The binder covers a surface made of helix faces, short strands, loops and both ends of the target chain. The target is a bifunctional 4-hydroxy-2-oxoglutarate aldolase/2-dehydro-3-deoxy-phosphogluconate aldolase from Actinomycetota, and the binder is a nanobody. All structures and binding effects here are computed, and none is an experimental result.

Target sequence: MIDLRTIAILRDFGPERSRTYAERCWAAGMDLVEVPVQGEAGWSSLEAVADAAAGRAFGAGTVLSTDDAKHAIDLGASVLISPGTDPIILELAASRGVVALPGVMTPSDVSVAVQHGVGAVKLFPASVVGPAWISALSGPFPGVGVVAVGGIGIGNAADYLRAGAVGVGFGGSVVELLETEDPADVVAGLHGLIRPPR

Starting nanobody: EVQLVESGGGLVQAGGSLRLSCAASGSIDNVLGVGWYRQAPGKQRVVVASIFPGGTLYYSNSVKGRFTISRDNAKNTVYLQMNSLKPEDTAVYYCWLRKGYFSAYWGQGTQVTVSS

Backbone model:
């Protein structure tokens, strides 16, 4: 069973730094390491994280085609993350027993995702719309979890979780989180703000 | 773990009716979603009807007005009443249930065949 309360997004780190940072993110107790798959460098980075995973959860980000999705699944990714909502990718993930986390910004995007059986969506970019978007979604879509991604850091992650997000994703700000005195304590604190499903 | 077992499928003439049942091994109260998907030959599995928290119902456009989803929480059972069946409703029908945001449980499927 996969949880996505905290996601580390290791964009443009390259294979060696991705491996190193993935180990630190897992050691801090983050639920998922995500590697965006853009270009050969992105794929090399995902391969490095996959090689280091040893049963720990990782996912592919910026999945925009079924070829990318299949390739990531073949490398052992257990989560496919996309900037938008593409029913073909959602259906592929479901058929392969892999979690899909589609990006949304509108209720229409959410409706499409729900129609294809997802239980959670990625609000991206979250800081552009703010945590009030998450609170508002719970009225018409009470069974849908929201993972807030984009512009999230230590300073605002709690705001999104208190507004009802079931997870947050850290892009470049993950480095700042790992440089705190006790990254594991920061992660545990964030996990403690997440309400269980009703 | 929750196990889901579908029943009620079969062969029926166009215009006919069938009632599908899905027995869950655990409580279906307070789930994040429960319902029916179907997979037609050569196609991907798609949603037919779902029940969400608060009793909100969803029906795909192709079945709205013809199919009715319901549940009996005391029996941990979900039903799909299918009326005015058409040949395009031919598919394997799967029960699904979601307790967490990131994974779901699926039944083994039951075949529905609608002859013209």
């Amino acid at each position: 069973m996969i949880d996505l309360r905290t996601i580390a997004i290791l964009r443009d780190f390259g294979p060696e730094r991705s491996r190193t940072y993935a180990e630190r993110c897992w050691a801090a107790g983050m639920d998922l390491v995500e590697v965006p798959v853009q270009g050969e460098a992105g794929w090399s980075s995902l391969e490095a994280v996959a090689d280091a995973a040893a049963g720990r959860a990782f996912g592919a980000g910026t999945v925009l085609s079924t070829d990318d999705a299949k390739h990531a699944i073949d490398l052992g990714a257990s989560v496919l993350i996309s900037p938008g909502t593409d029913p073909i990718i959602l259906e592929l993930a479901a058929s392969r027993g892999v979690v899909a986390l589609p990006g949304v910004m509108t209720p229409s995007d959410v409706s499409v995702a729900v129609q294809h059986g997802v239980g959670a969506v990625k609000l991206f970019p979250a800081s552009v719309v703010g945590p009030a978007w998450i609170s508002a979604l719970s009225g018409p879509f009470p069974g849908v979890g929201v993972v807030a991604v984009g512009g999230i850091g230590i300073g605002n992650a709690a705001d999104y979780l208190r507004a009802g997000a079931v997870g947050v994703g850290f892009g470049g700000s993950v480095v700042e989180l790992l440089e705190t005195e006790d990254p594991a304590d920061v992660v545990a604190g964030l996990h403690g703000l997440i309400r269980p499903p009703r | 773990e929750v196990q889901l077992v579908e029943s009620g499928g079969g062969l029926v003439q166009a215009g006919g009716s069938l009632r599908l049942s899905c027995a869950a091994s655990g409580s279906i109260d307070n789930v994040l979603g429960v319902g029916w998907y179907r997979q037609a030959p050569g196609k991907q599995r798609v949603v037919v009807a779902s029940i969400f928290p608060g009793g909100t119902l969803y029906y795909s456009n192709s079945v709205k007005g013809r199919f009715t989803i319901s549940r009996d929480n005391a029996k941990n059972t979900v039903y799909l009443q299918m009326n005015s069946l058409k040949p395009e409703d031919t598919a394997v029908y799967y029960c699904w249930l979601r307790k967490g945001y990131f994974s779901a449980y699926w039944g083994q499927g039951t075949q529905v065949t609608v002859s013209s």

Positions are numbered sequentially along each chain, not by an antibody scheme. Each round makes substitutions in the template, the best design so far, and is compared with it.

## Round 1: positions 32 and 53

Q: What follows from L to K at position 32 in CDR1, together with P to Q at position 53 in CDR2?

A: The pair is predicted to weaken binding. In the template, L32 rests on target P197 and P53 on target G143, but the variant has no reliable pose. Long polar side chains may suit these nonpolar contacts poorly, though either substitution could be responsible.

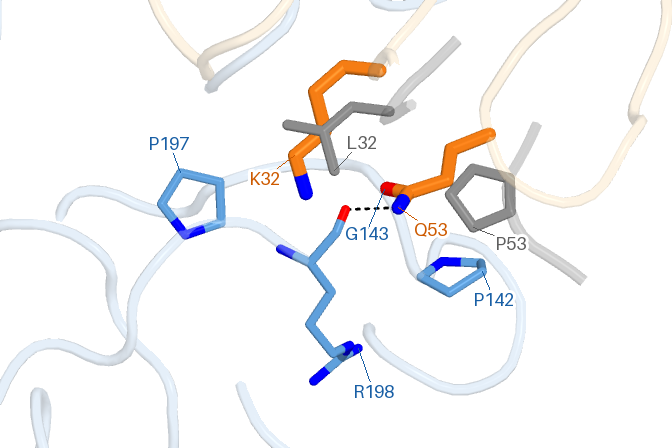
L to K at position 32 and P to Q at position 53 near target G143 and P197, with old side chains gray, new ones orange and target residues blue. Dashes in these pictures mark polar contacts in a single prediction; the text follows the consensus of the predictions, so the two can differ.

## Round 2: position 105

Q: What does Y to F at position 105 in CDR3 do?

A: Predicted binding is about the same, so the template stays. Either ring only grazes target M1, which suggests that the hydroxyl contributes little here.

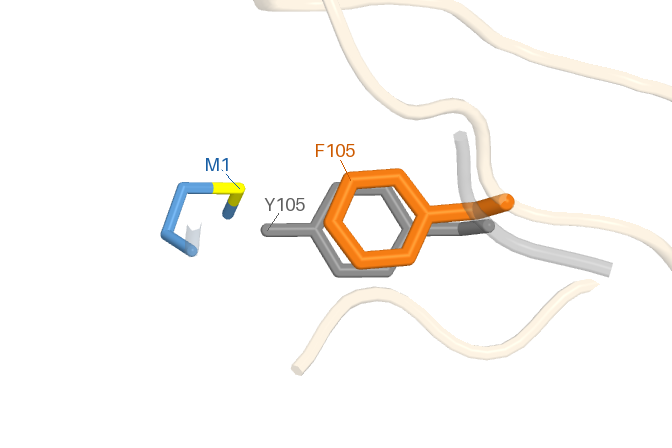
Y to F at position 105, beside target M1.

## Round 3: positions 52 and 54

Q: How does CDR2 take F to Y at position 52 with G to W at position 54?

A: The variant is predicted to bind much more weakly. Template F52 lies against target V114, while G54 has no lasting contact. With an added hydroxyl and a bulky ring replacing flexible glycine, no dependable pose emerges, and the two effects cannot be separated.

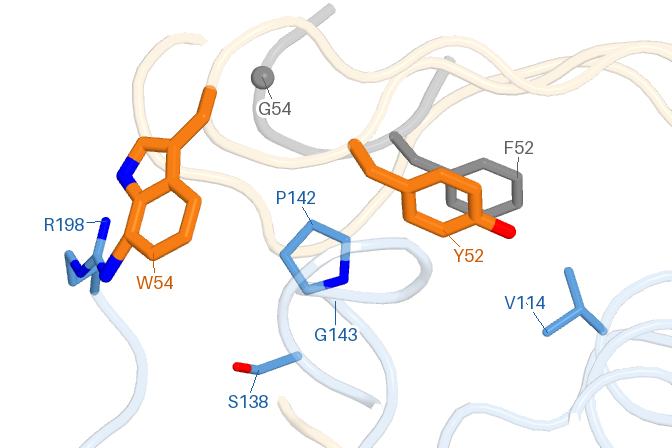
F to Y at position 52 and G to W at position 54, near target V114, P142 and G143.

## Round 4: position 99

Q: What happens with K to E at position 99 in CDR3?

A: Predicted binding is essentially unchanged, and K99 stays. Both side chains merely brush target P197, so the charge at this peripheral position seems to matter little.

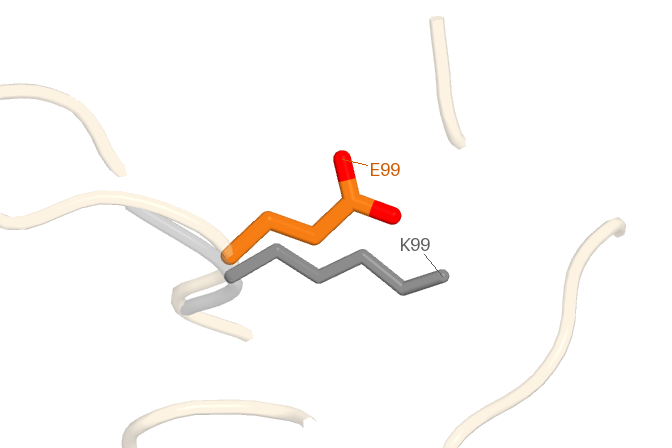
K to E at position 99, with no target residue near enough to be drawn.

## Round 5: position 102

Q: What is the effect of F to L at position 102 in CDR3?

A: It is predicted to impair binding severely. F102 nestles among target D3, L4, A120, V147 and V166, a mostly hydrophobic group. The leucine variant cannot be placed with confidence, perhaps because a smaller, branched side chain fills this space less well than a flat ring.

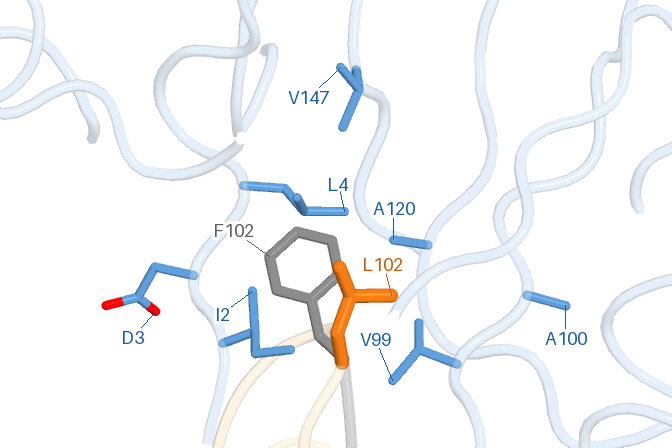
F to L at position 102, among target D3, L4, A120 and V147.

## Round 6: position 101

Q: How does Y to L at position 101 in CDR3 fare?

A: This variant is predicted to bind far more weakly. Y101 lies across target G119, V144, G145, V166 and P197, and its backbone hydrogen-bonds to that of target A120. With leucine the pose is uncertain. Glycines leave a flat surface, which tyrosine plausibly covers better.

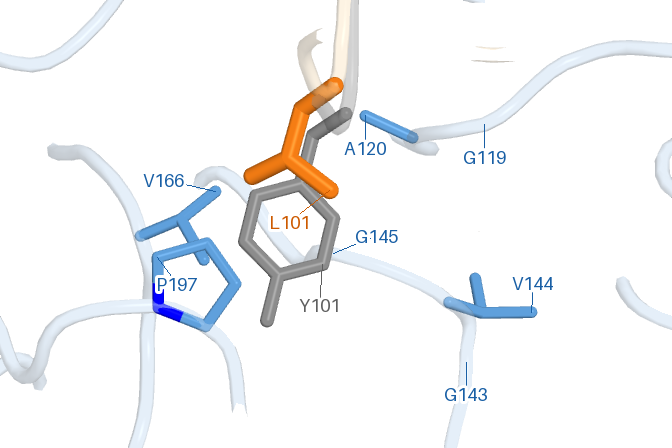
Y to L at position 101, near target G119, V144, G145, V166 and P197.

## Round 7: positions 54 and 58

Q: What comes of G to H at position 54 with Y to F at position 58, both in CDR2?

A: Predicted binding holds about level, and neither is kept. H54 gains a contact with target P142, while F58 still leans on target Q115 but lacks the tyrosine's hydrogen bond to it. Both changes may be minor, or they may cancel.

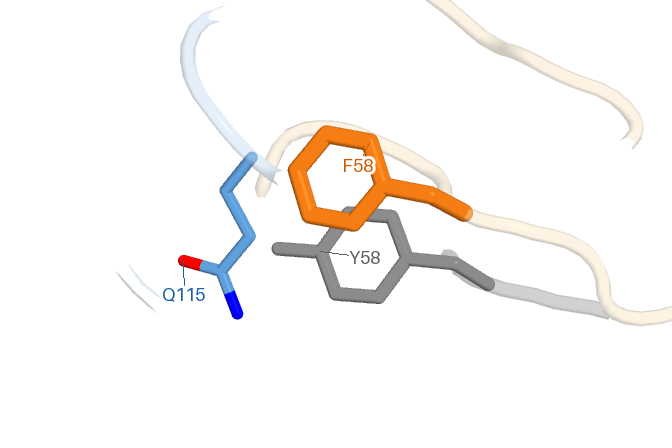
Y to F at position 58, beside target Q115.

## Round 8: position 101

Q: What about Y to F at position 101?

A: It is predicted to weaken binding greatly. The ring remains, yet the variant finds no trustworthy pose. With the leucine result, this points to a need for tyrosine itself. The contacts do not explain why, since Y101's hydrogen bond to target A120 uses the backbone rather than the hydroxyl.

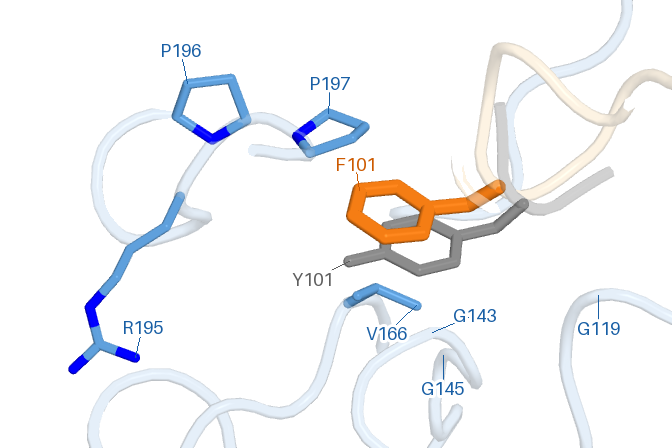
Y to F at position 101, with the variant laid onto the earlier pose near target G119, G145, V166 and P197.

## Round 9: positions 58 and 103

Q: What results from Y to H at position 58 in CDR2 with S to T at position 103 in CDR3?

A: The pair is predicted to improve binding, and both enter the template. H58 gives up the hydrogen bond and close packing with target Q115, keeping only a faint touch. S103 skims target M1, whereas T103, with its extra methyl group, also lightly reaches target I2 and V99. These small contacts do not clearly explain the gain, and neither substitution can be credited alone.

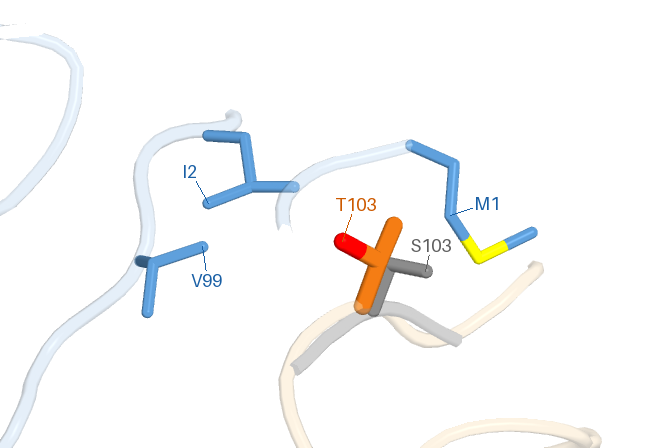
S to T at position 103, near target M1, I2 and V99.

## Round 10: position 53

Q: What does P to S at position 53 in CDR2 bring?

A: It is predicted to strengthen binding greatly, and S53 joins the template. Proline rests on target G143, whereas serine hydrogen-bonds to the backbone of target R198. Elsewhere, binder framework residue R45 gains packing, a backbone hydrogen bond and a salt bridge with target E91. A small polar residue, free of proline's rigid ring, may let the whole nanobody settle differently.

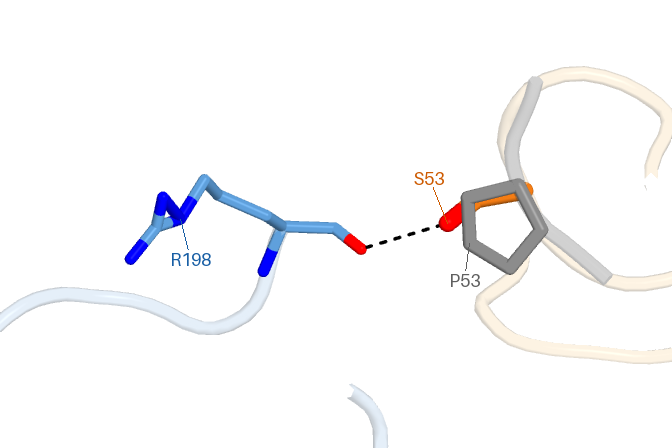
P to S at position 53 beside target R198, with the old binder laid onto the new pose.

## Round 11: positions 56 and 58

Q: How do T to I at position 56 and H to Y at position 58 play out in CDR2?

A: Together they are predicted to impair binding sharply. Neither T56 nor H58 has a steady contact in the current template. I56 now meets target P142 and Y58 regains its hydrogen bond to target Q115, but binder R45 loses its hold on target E91. The local gains may come at the cost of the wider fit.

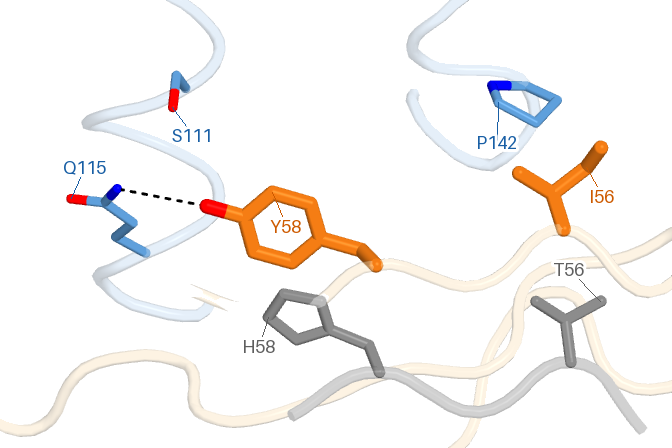
T to I at position 56 and H to Y at position 58, near target Q115 and P142.

## Round 12: position 102

Q: What follows from F to Y at position 102 in CDR3?

A: Binding is predicted to be much weaker. The phenylalanine sits against target D3, L4, A120, V147 and V166, while the tyrosine variant has no convincing pose. A hydroxyl may crowd this largely nonpolar site or lack a partner there. Taken with leucine, this suggests a close fit for phenylalanine.

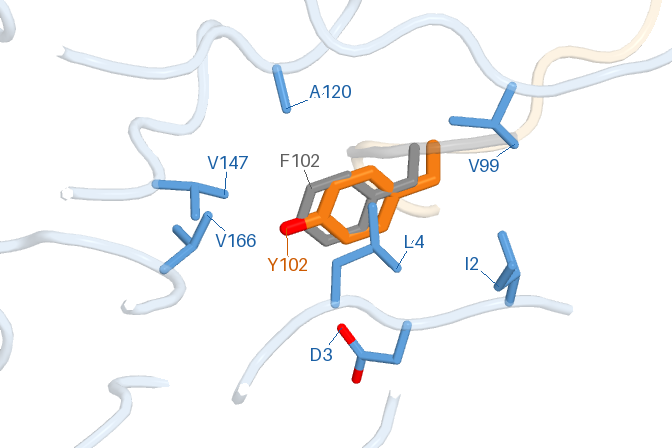
F to Y at position 102, among target L4, A120, V147 and V166.

## Round 13: positions 52 and 53

Q: What happens with F to Y at position 52 and S to L at position 53?

A: The variant is predicted to bind far more weakly. F52 no longer has a steady contact in the template, and Y52 just grazes target V114. L53 lies against target R198 but has no hydroxyl for serine's hydrogen bond. Binder Q39 also loses a hydrogen bond to target E91, and binder R45 its packing on target E91 and A94. Either substitution could contribute.

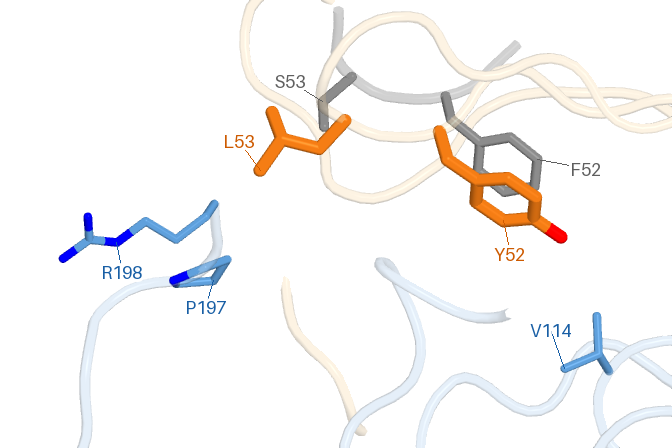
F to Y at position 52 and S to L at position 53, near target V114, P197 and R198.

## Round 14: position 52

Q: What does F to Y at position 52 do alone?

A: It is predicted to weaken binding greatly. Y52 adds only a faint touch on target V114. Binder Y37 gains a hydrogen bond to the backbone of target G117, but binder Q39, Q44 and R45 each lose an interaction with target E91. The hydroxyl may shift how the nanobody sits, and this substitution could suffice to explain round 13.

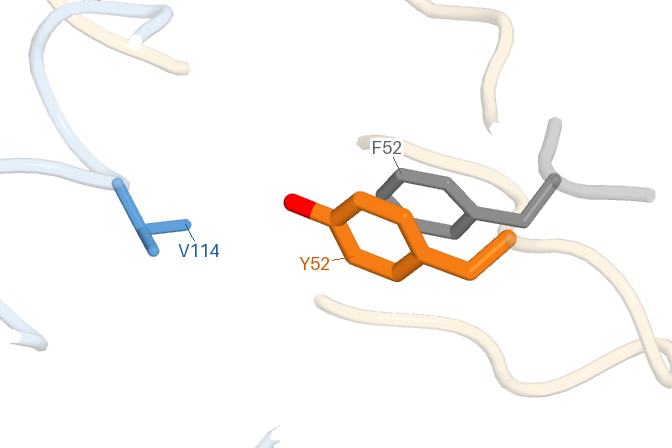
F to Y at position 52, beside target V114.

## Round 15: positions 52 and 56

Q: How does F to Y at position 52 fare with T to I at position 56?

A: Predicted binding is again far weaker. Where the template residues have no firm contacts, Y52 meets target G143 and I56 meets target P142. Binder Q44 moves from target I88 and E91 to target H116, and binder Q39 loses its bond to target E91. Extra CDR2 packing apparently cannot make up for the disturbed framework contacts.

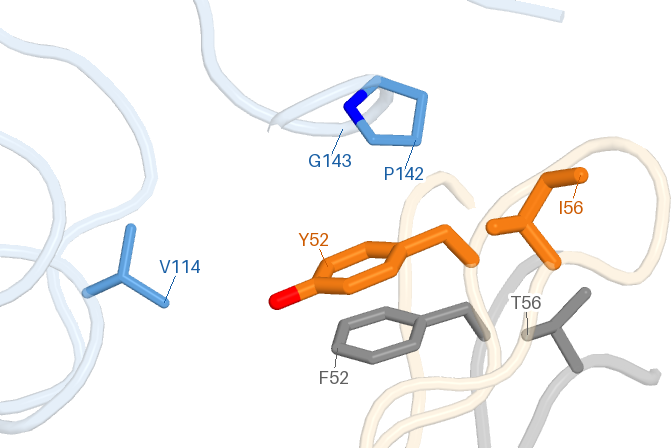
F to Y at position 52 and T to I at position 56, near target V114, P142 and G143.

## Round 16: positions 52 and 100

Q: What comes of F to Y at position 52 with G to S at position 100 in CDR3?

A: The pair is predicted to impair binding, so the template stays. Y52 brushes target V114, and S100 extends glycine's light touch on target M1 to I2. Binder K99 gains packing on target M1 and binder Q44 on target H116, but Q39, Q44 and R45 again lose interactions with target E91. The drop is smaller than with Y52 alone, so S100 may partly compensate, though it is never tried by itself.

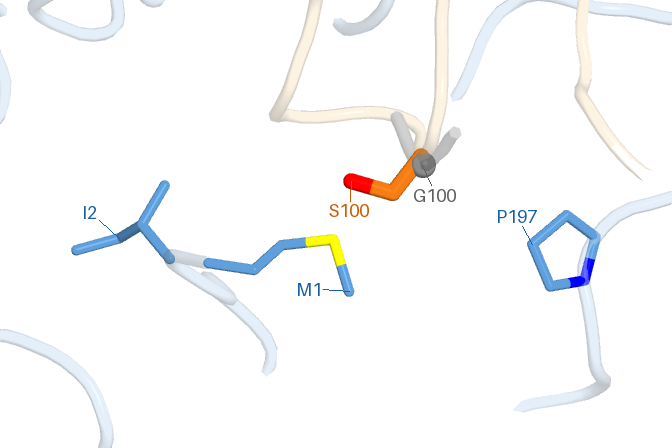
G to S at position 100, near target M1, I2 and P197.

## What this target wants

The best design comes from round 10 and carries P to S at position 53, Y to H at position 58 and S to T at position 103. It is predicted to bind much more tightly than the start, with moderate confidence in the modelled interface.

Final nanobody: EVQLVESGGGLVQAGGSLRLSCAASGSIDNVLGVGWYRQAPGKQRVVVASIFSGGTLHYSNSVKGRFTISRDNAKNTVYLQMNSLKPEDTAVYYCWLRKGYFTAYWGQGTQVTVSS

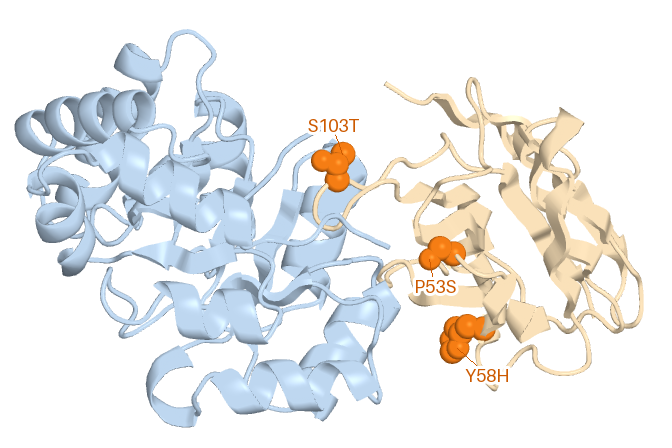
The final complex, with the target pale blue, the binder pale orange and side chains that differ from the start as orange spheres.

In CDR3, the predictions favor tyrosine at position 101 over target V144, G145, V166 and P197, and phenylalanine at position 102 against target L4, A120, V147 and V166. In CDR2, they favor small, polar serine at position 53, bonded to the backbone of target R198. H58 and T103 are supported as a pair, with T103 bonding to the backbone of target I2 in the final model.

The binder's framework also carries the modelled interface, although it is never varied. Q39, Q44 and R45 offer polar and positive side chains to target E91, while Y37 and V47 cover target Q115 to G117.

The predictions argue against leucine or phenylalanine at position 101, leucine or tyrosine at position 102, and tyrosine at position 52. They also discourage added CDR2 contacts that come at the expense of the framework's hold on target E91.